# Mutating a nanobody against the protease Prp

The starting design is a 113-residue nanobody modelled against the ribosomal processing cysteine protease Prp from Dialister micraerophilus. Nothing here is measured in a lab: every structure and outcome is a computer prediction.

Target: MIIVKLSYGKESLFCDKFSVSGHADAYSDSLGYDIVCASVSAIVLTTALGLRDVLKINGQFDSDIGILKVDLNKKSTKESEIIIQTMLEGLREISRQYPGRIKLIESRG

Starting nanobody: EVQLVESGGGVVQPGGSLRLSCVASRITSSLFAMAWYRQTPGNQRDWLATIFILGFKNYADSVKGRFTVSRDNAKNTVYLQMNSLRPEDTALYYCRDILNDYWGQGTLVTVSS

The predicted pose of the binder on its target:
């Protein structure tokens, strides 16, 4: 199962951090790859590029250990929240098509 | 055009370990999804493992727990760490760029006492 965790500050409506980890276990011999892993990678990579390269938010973007961690260092904005909510809409659609493969977890504090 | 070059193959005793490398020649390549395969004479290539650009991984049941795929994006390199090697792991090992369907030329692994 792919786990997506989002963290909000106590008094903020904007996501400050998120992480993506796990595995979908949806490898298909007929496709030759895991369509869920590929779809999530494309959506999440696009989100990270939007935050880092389009909005130019000076945060932490780490992907070396089979987990992506994004920390906006409390520099989140309305624009960054729009990008992150767009990511979540895409992930929810993948989850509808492939039930039980993605779990979204939100926390405050 | 992407060229993939495997290395790290060789002769090792049963129970031993080897680390294979796959280097992509183009610096701008994202290597969105990379896979390892192996082939024995007279057989089709067998899928072993896939690693995606964000680090998601899949393994074939035959190697799960013994083989680990990893990547170093700064070096455009994907690795296959092979532990607890057995004679039946003897094969030509290939890496593949899945989206572009490019294959390397392979690196030979021989597990023999």

Numbering is sequential along each chain, without an antibody scheme.

The binder's CDR2 supplies most contacts. Its F52 lies against target D34, C37 and A38, I53 against L45, and L54 against S41, V44, L45 and L68. Binder F56 nestles among target I2, V20, G22, C37 and V40, while binder N58 hydrogen-bonds to target D34. In CDR1, F32 covers the target helix at A38, S41 and A42. Framework W47 and CDR3 I98 meet target loop residues Y27 and Y33, respectively.

Each step mutates the parent, meaning the best binder so far.

## Step 1: F32M+I98N

Problem: Classify F32M+I98N as predicted to be affinity-enhancing, affinity-reducing or neutral.

Solution: Strongly affinity-reducing in the prediction, with no reliable pose. A flexible chain replaces the ring on the target helix, and a polar amide replaces the hydrocarbon beside target Y33. Either could weaken packing.

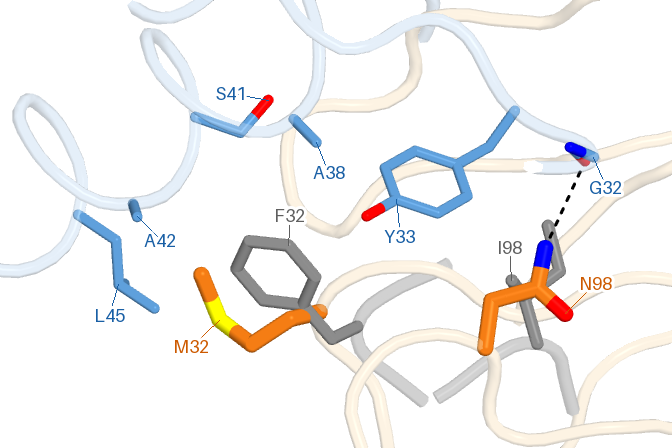
F32M+I98N near target Y33, A38, S41 and A42, with old side chains gray, new ones orange and target residues blue. The close-ups each come from a single predicted structure, whose polar contacts are dashed; the text counts only contacts that most of the models share.

## Step 2: I53M

Problem: Choose one label for I53M: beneficial, detrimental or neutral.

Solution: Predicted to be highly detrimental, leaving the binder's placement uncertain. Isoleucine rests on target L45. Methionine is also nonpolar, so its longer, unbranched shape may be the difficulty.

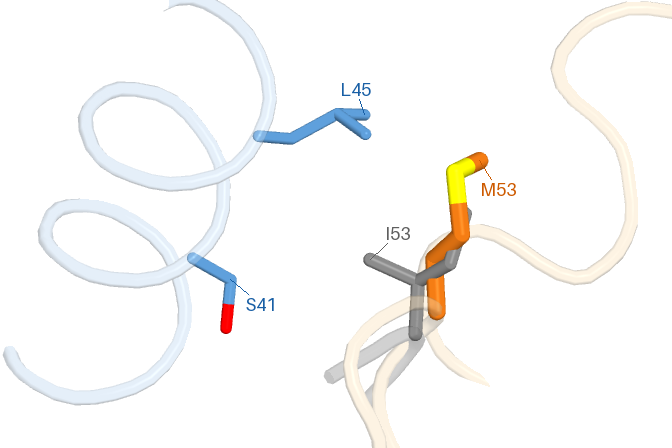
I53M beside target S41 and L45.

## Step 3: G55S+F56M

Problem: Quick sanity check on G55S+F56M: gain, loss or wash?

Solution: A large predicted loss, without a dependable pose. Binder G55 only grazes target G66, but glycine may permit a turn that serine resists. Methionine could also fit F56's pocket poorly. The two effects cannot be separated.

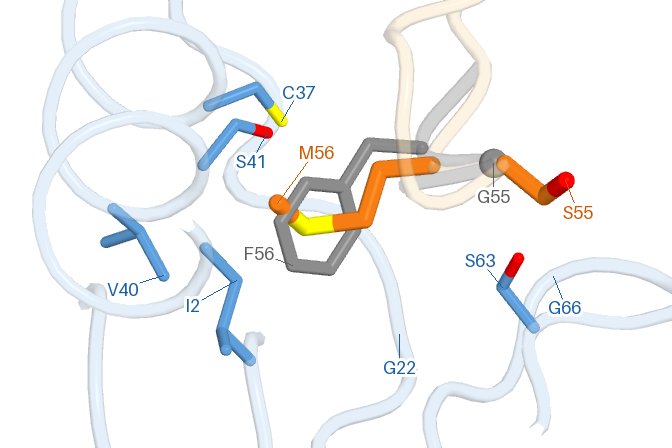
G55S+F56M near target I2, C37, V40 and G66.

## Step 4: F52Y+L54I

Problem: Is F52Y+L54I predicted to hold the target more firmly than the parent does?

Solution: Yes, more firmly in the model, and it becomes the parent. Y52 keeps the packing on target C37 and A38, adds Y33, and hydrogen-bonds to D34's backbone. I54 retains target S41 and V44 but has less contact with L45 and L68. Binder T50 gains a hydrogen bond to target G32's backbone, while binder N58 loses its bond and packing with D34. The new backbone bonds may help, though neither mutation is tested alone.

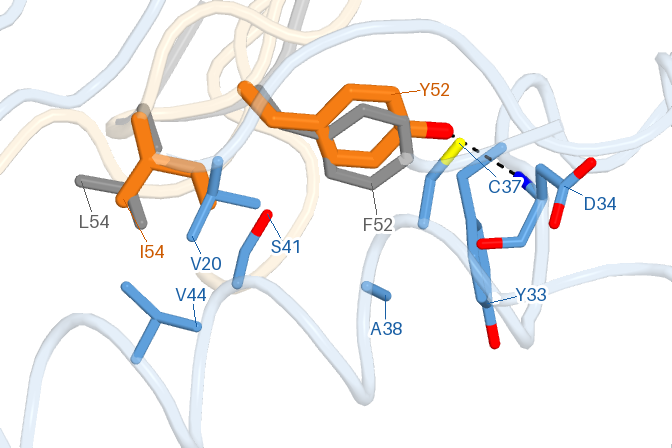
F52Y+L54I among target Y33, D34, C37, S41 and V44.

## Step 5: Y52D+F56W

Problem: Is Y52D+F56W expected to enhance or reduce affinity?

Solution: Expected to reduce it sharply, and no trustworthy pose emerges. Aspartate removes Y52's ring and brings negative charge near target D34. Tryptophan may overfill the pocket around target I2, V20 and C37.

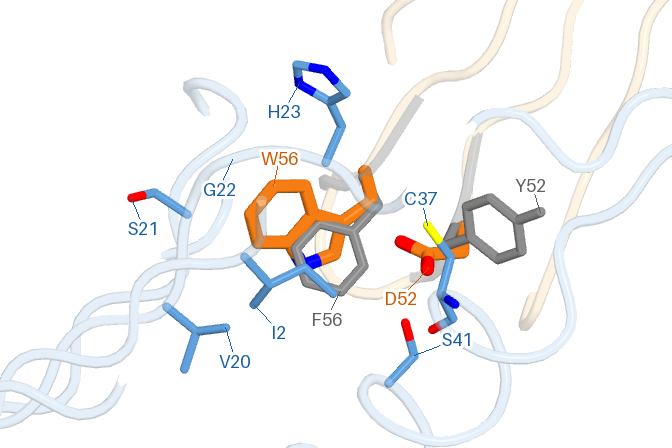
Y52D+F56W laid onto the parent's pose, near target I2, V20, G22 and C37.

## Step 6: F32H

Problem: Classify F32H as predicted to be affinity-enhancing, affinity-reducing or neutral.

Solution: Predicted to be strongly affinity-reducing, with the docking unresolved. Phenylalanine covers the small side chains of target A38, S41 and A42. Histidine's smaller, more polar ring probably suits this largely nonpolar patch poorly.

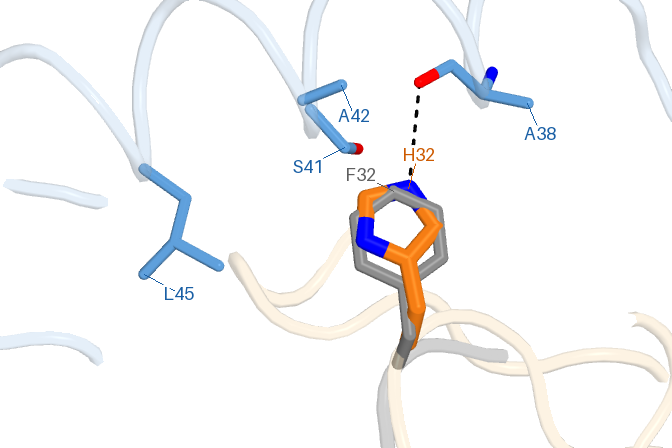
F32H beside target A38, S41 and A42.

## Step 7: I54S+N58K

Problem: Choose one label for I54S+N58K: beneficial, detrimental or neutral.

Solution: Very detrimental in the prediction, which yields no secure pose. Serine gives up the hydrocarbon that meets target S41 and V44, a plausible cost. Binder N58 only skims target D34 and C37, and any attraction between lysine and D34 fails to rescue the pair.

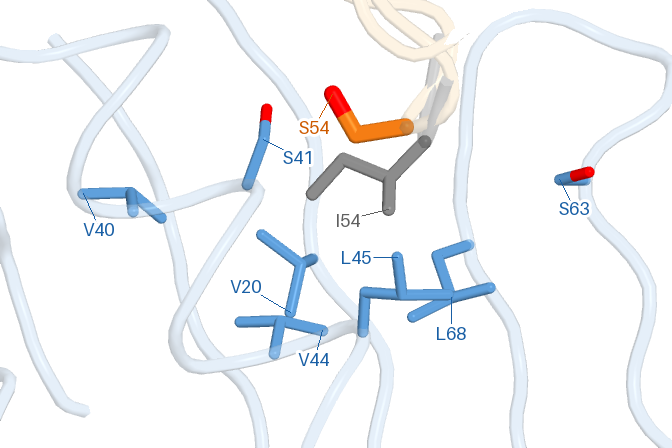
I54S laid onto the parent's pose, near target S41, V44 and L68.

## Step 8: Y52N+K57H

Problem: Quick check on Y52N+K57H: gain, loss or wash?

Solution: A heavy predicted loss, with no convincing placement. Asparagine can form hydrogen bonds but lacks Y52's broad surface against target Y33, C37 and A38. Binder K57 merely brushes target H23, making position 52 the likelier, though unproven, cause.

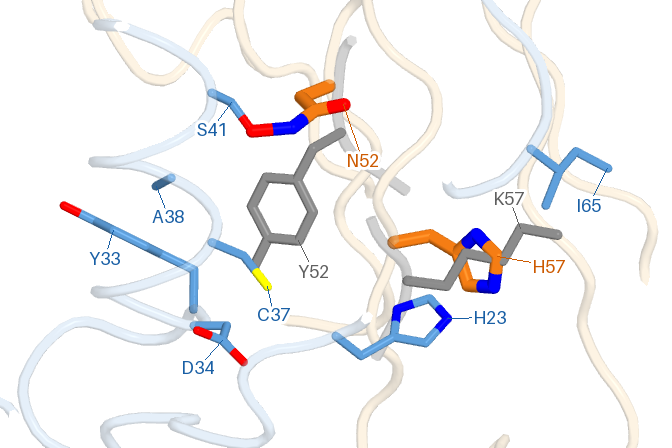
Y52N+K57H near target H23, Y33, D34 and C37.

## Step 9: F32V+G55S

Problem: Is F32V+G55S predicted to hold the target more firmly than the parent does?

Solution: No, far less firmly in the model, and the pose is unreliable. Valine may be too short to cover target A38, S41 and A42. G55S, beside target G66, again has a partner mutation, so its own effect remains unknown.

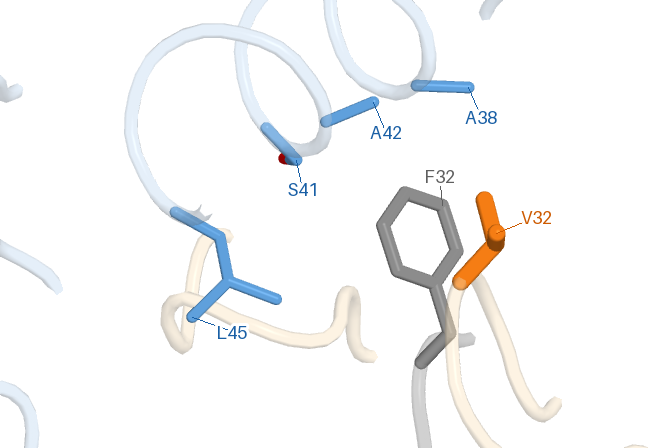
F32V beside target A38, S41 and A42.

## Step 10: F32Y+I53V

Problem: Is F32Y+I53V expected to enhance or reduce affinity?

Solution: Expected to reduce it. Y32 preserves F32's contacts and adds hydrogen bonds to the backbone of target A38 and A42, while V53 still meets target L45. The contacts do not explain the decline. Burying a hydroxyl or shortening residue 53 might cost more than those bonds return.

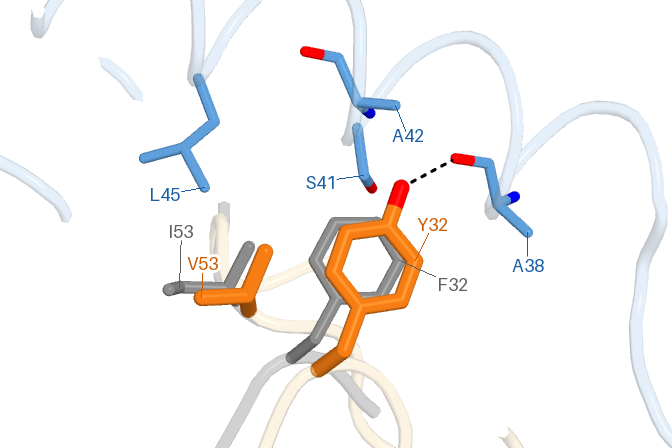
F32Y+I53V along target A38, S41, A42 and L45.

## Step 11: F56Y

Problem: Classify F56Y as predicted to be affinity-enhancing, affinity-reducing or neutral.

Solution: Strongly affinity-reducing in the prediction, with no credible pose. The parent's F56 is surrounded by target I2, V20, S21, G22, C37 and V40. The only addition is a hydroxyl, suggesting that the pocket lacks room or a polar partner for it.

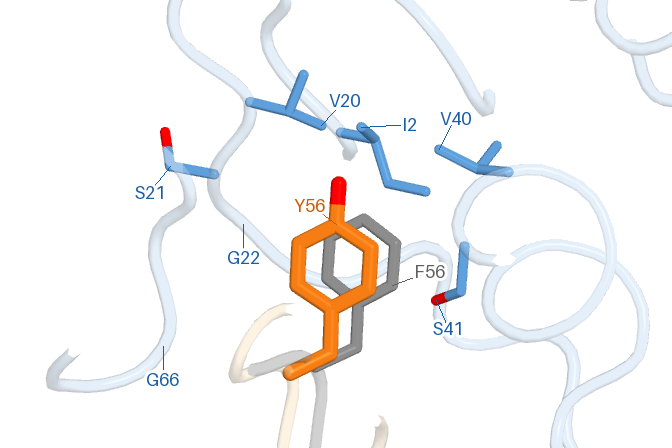
F56Y among target I2, V20, G22 and V40.

## Step 12: F56L

Problem: Choose one label for F56L: beneficial, detrimental or neutral.

Solution: Predicted to be beneficial, so L56 joins Y52 and I54 in the new parent. Leucine keeps target I2, S21, G22, C37 and V40, giving up V20. Binder I54 now reaches target V20, L45 and L68 and forms a backbone-to-backbone hydrogen bond with L68. A smaller nonpolar side chain may let the loop settle more closely.

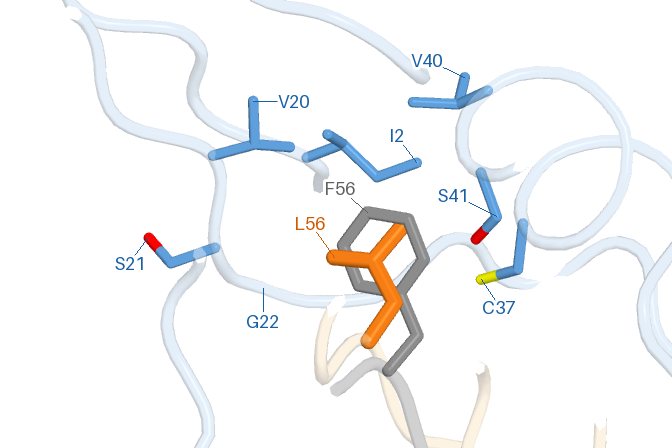
F56L among target I2, V20, S21, G22, C37 and V40.

## Step 13: N58Q+I98W

Problem: Quick check on N58Q+I98W: gain, loss or wash?

Solution: A large predicted loss. Where N58 makes only glancing contact, Q58 packs against target Y27 and D34 and hydrogen-bonds to D34. However, W98 scarcely reaches target Y33, I98's packing partner, and binder I54 loses target V20. The lost packing may outweigh the new bond, though neither mutation is isolated.

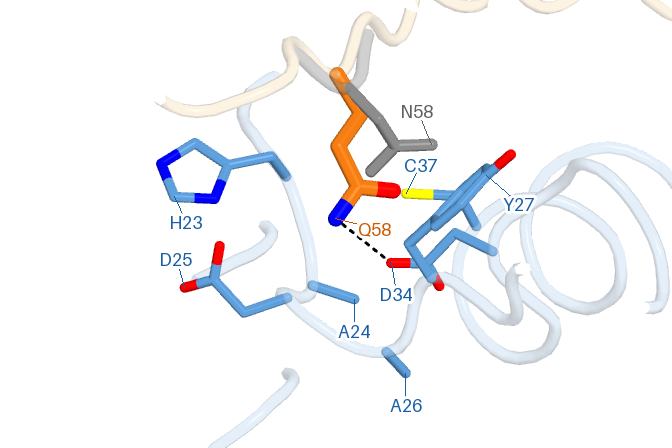
N58Q near target A24, Y27, D34 and C37.

## Step 14: K57R

Problem: Is K57R predicted to hold the target more firmly than the parent does?

Solution: No, about as firmly in the model, so K57 stays. Both side chains are positive and only brush target G22, H23 and G66, with arginine also grazing I65. Such peripheral contacts probably contribute little.

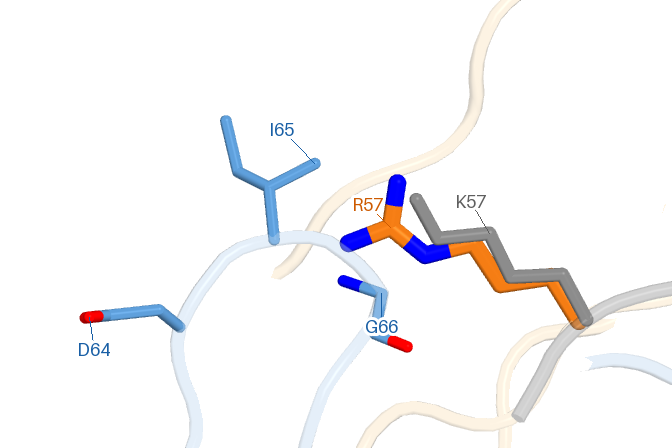
K57R near target D64, I65 and G66.

## Step 15: I98L

Problem: Is I98L expected to enhance or reduce affinity?

Solution: Expected to reduce it. Isoleucine packs against target Y33, whereas leucine only skims L31, G32 and Y33. The two are equal in size, so branching next to the backbone seems to position isoleucine better.

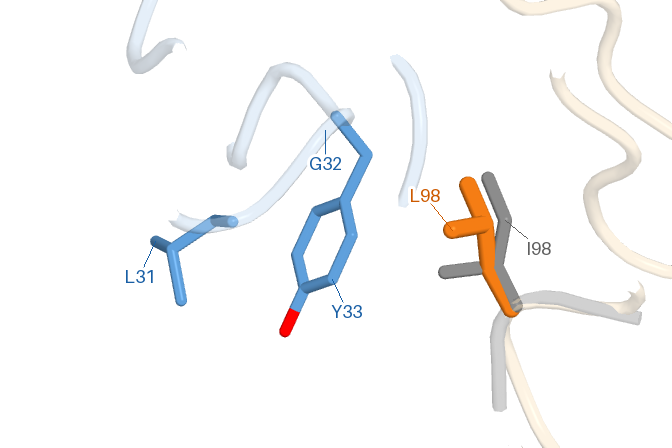
I98L beside target L31, G32 and Y33.

## Step 16: F32M+L56F

Problem: Classify F32M+L56F as predicted to be affinity-enhancing, affinity-reducing or neutral.

Solution: Predicted to be strongly affinity-reducing. M32 keeps target A42 and reaches L45 but abandons A38 and S41. F56 regains target V20, while binder I54 loses its packing on target L68. L56F undoes the gain of step 12, and the uncovered helix probably adds to the cost.

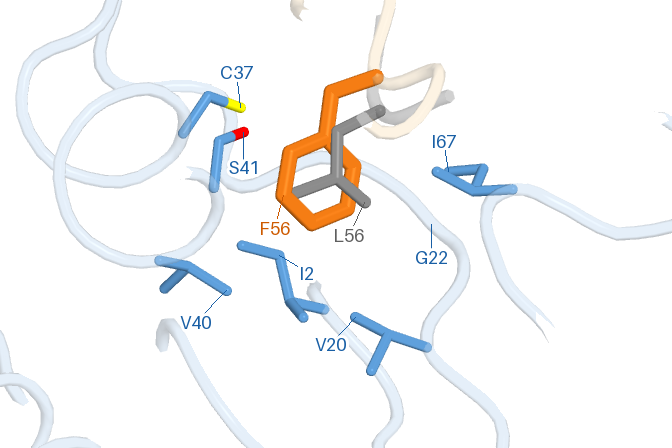
L56F among target I2, V20, G22, C37 and V40.

## The best design

The best design comes from step 12 and carries F52Y+L54I+F56L. It is predicted to bind far better than the start, with moderate confidence in the modelled interface.

Final nanobody: EVQLVESGGGVVQPGGSLRLSCVASRITSSLFAMAWYRQTPGNQRDWLATIYIIGLKNYADSVKGRFTVSRDNAKNTVYLQMNSLRPEDTALYYCRDILNDYWGQGTLVTVSS

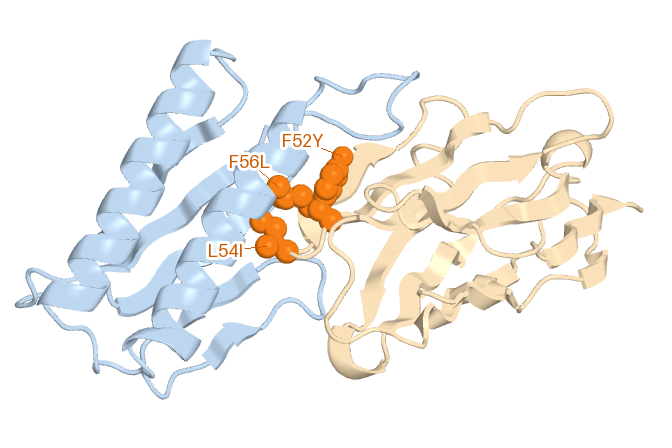
The final complex, with the target pale blue, the binder pale orange and side chains that differ from the start as orange spheres.

## What the target wants

The predictions favor closely fitted, mostly nonpolar side chains along the target's C37–L45 helix and the neighboring strands. The binder does best with phenylalanine at 32 over the helix, isoleucine at 53 against target L45, and leucine at 56 in the pocket by target I2, C37 and V40. Tyrosine at 52 and isoleucine at 54 are favored as a pair, combining packing with hydrogen bonds to the target backbone. On the target's loop, binder I98 meets Y33, binder W47 meets Y27 and binder T50 bonds to G32's backbone. Binder position 57 tolerates lysine or arginine.

The predictions argue against histidine at 32, methionine at 53, tyrosine at 56 and leucine at 98. Small polar residues at 52 or 54 and serine at 55 also fare badly, but are tested only in pairs. Binder D72 lies near target D64, a possible repulsion that remains untested. Extra hydrogen bonds do not ensure a predicted gain, and even a swap between similar side chains can spoil the modelled fit.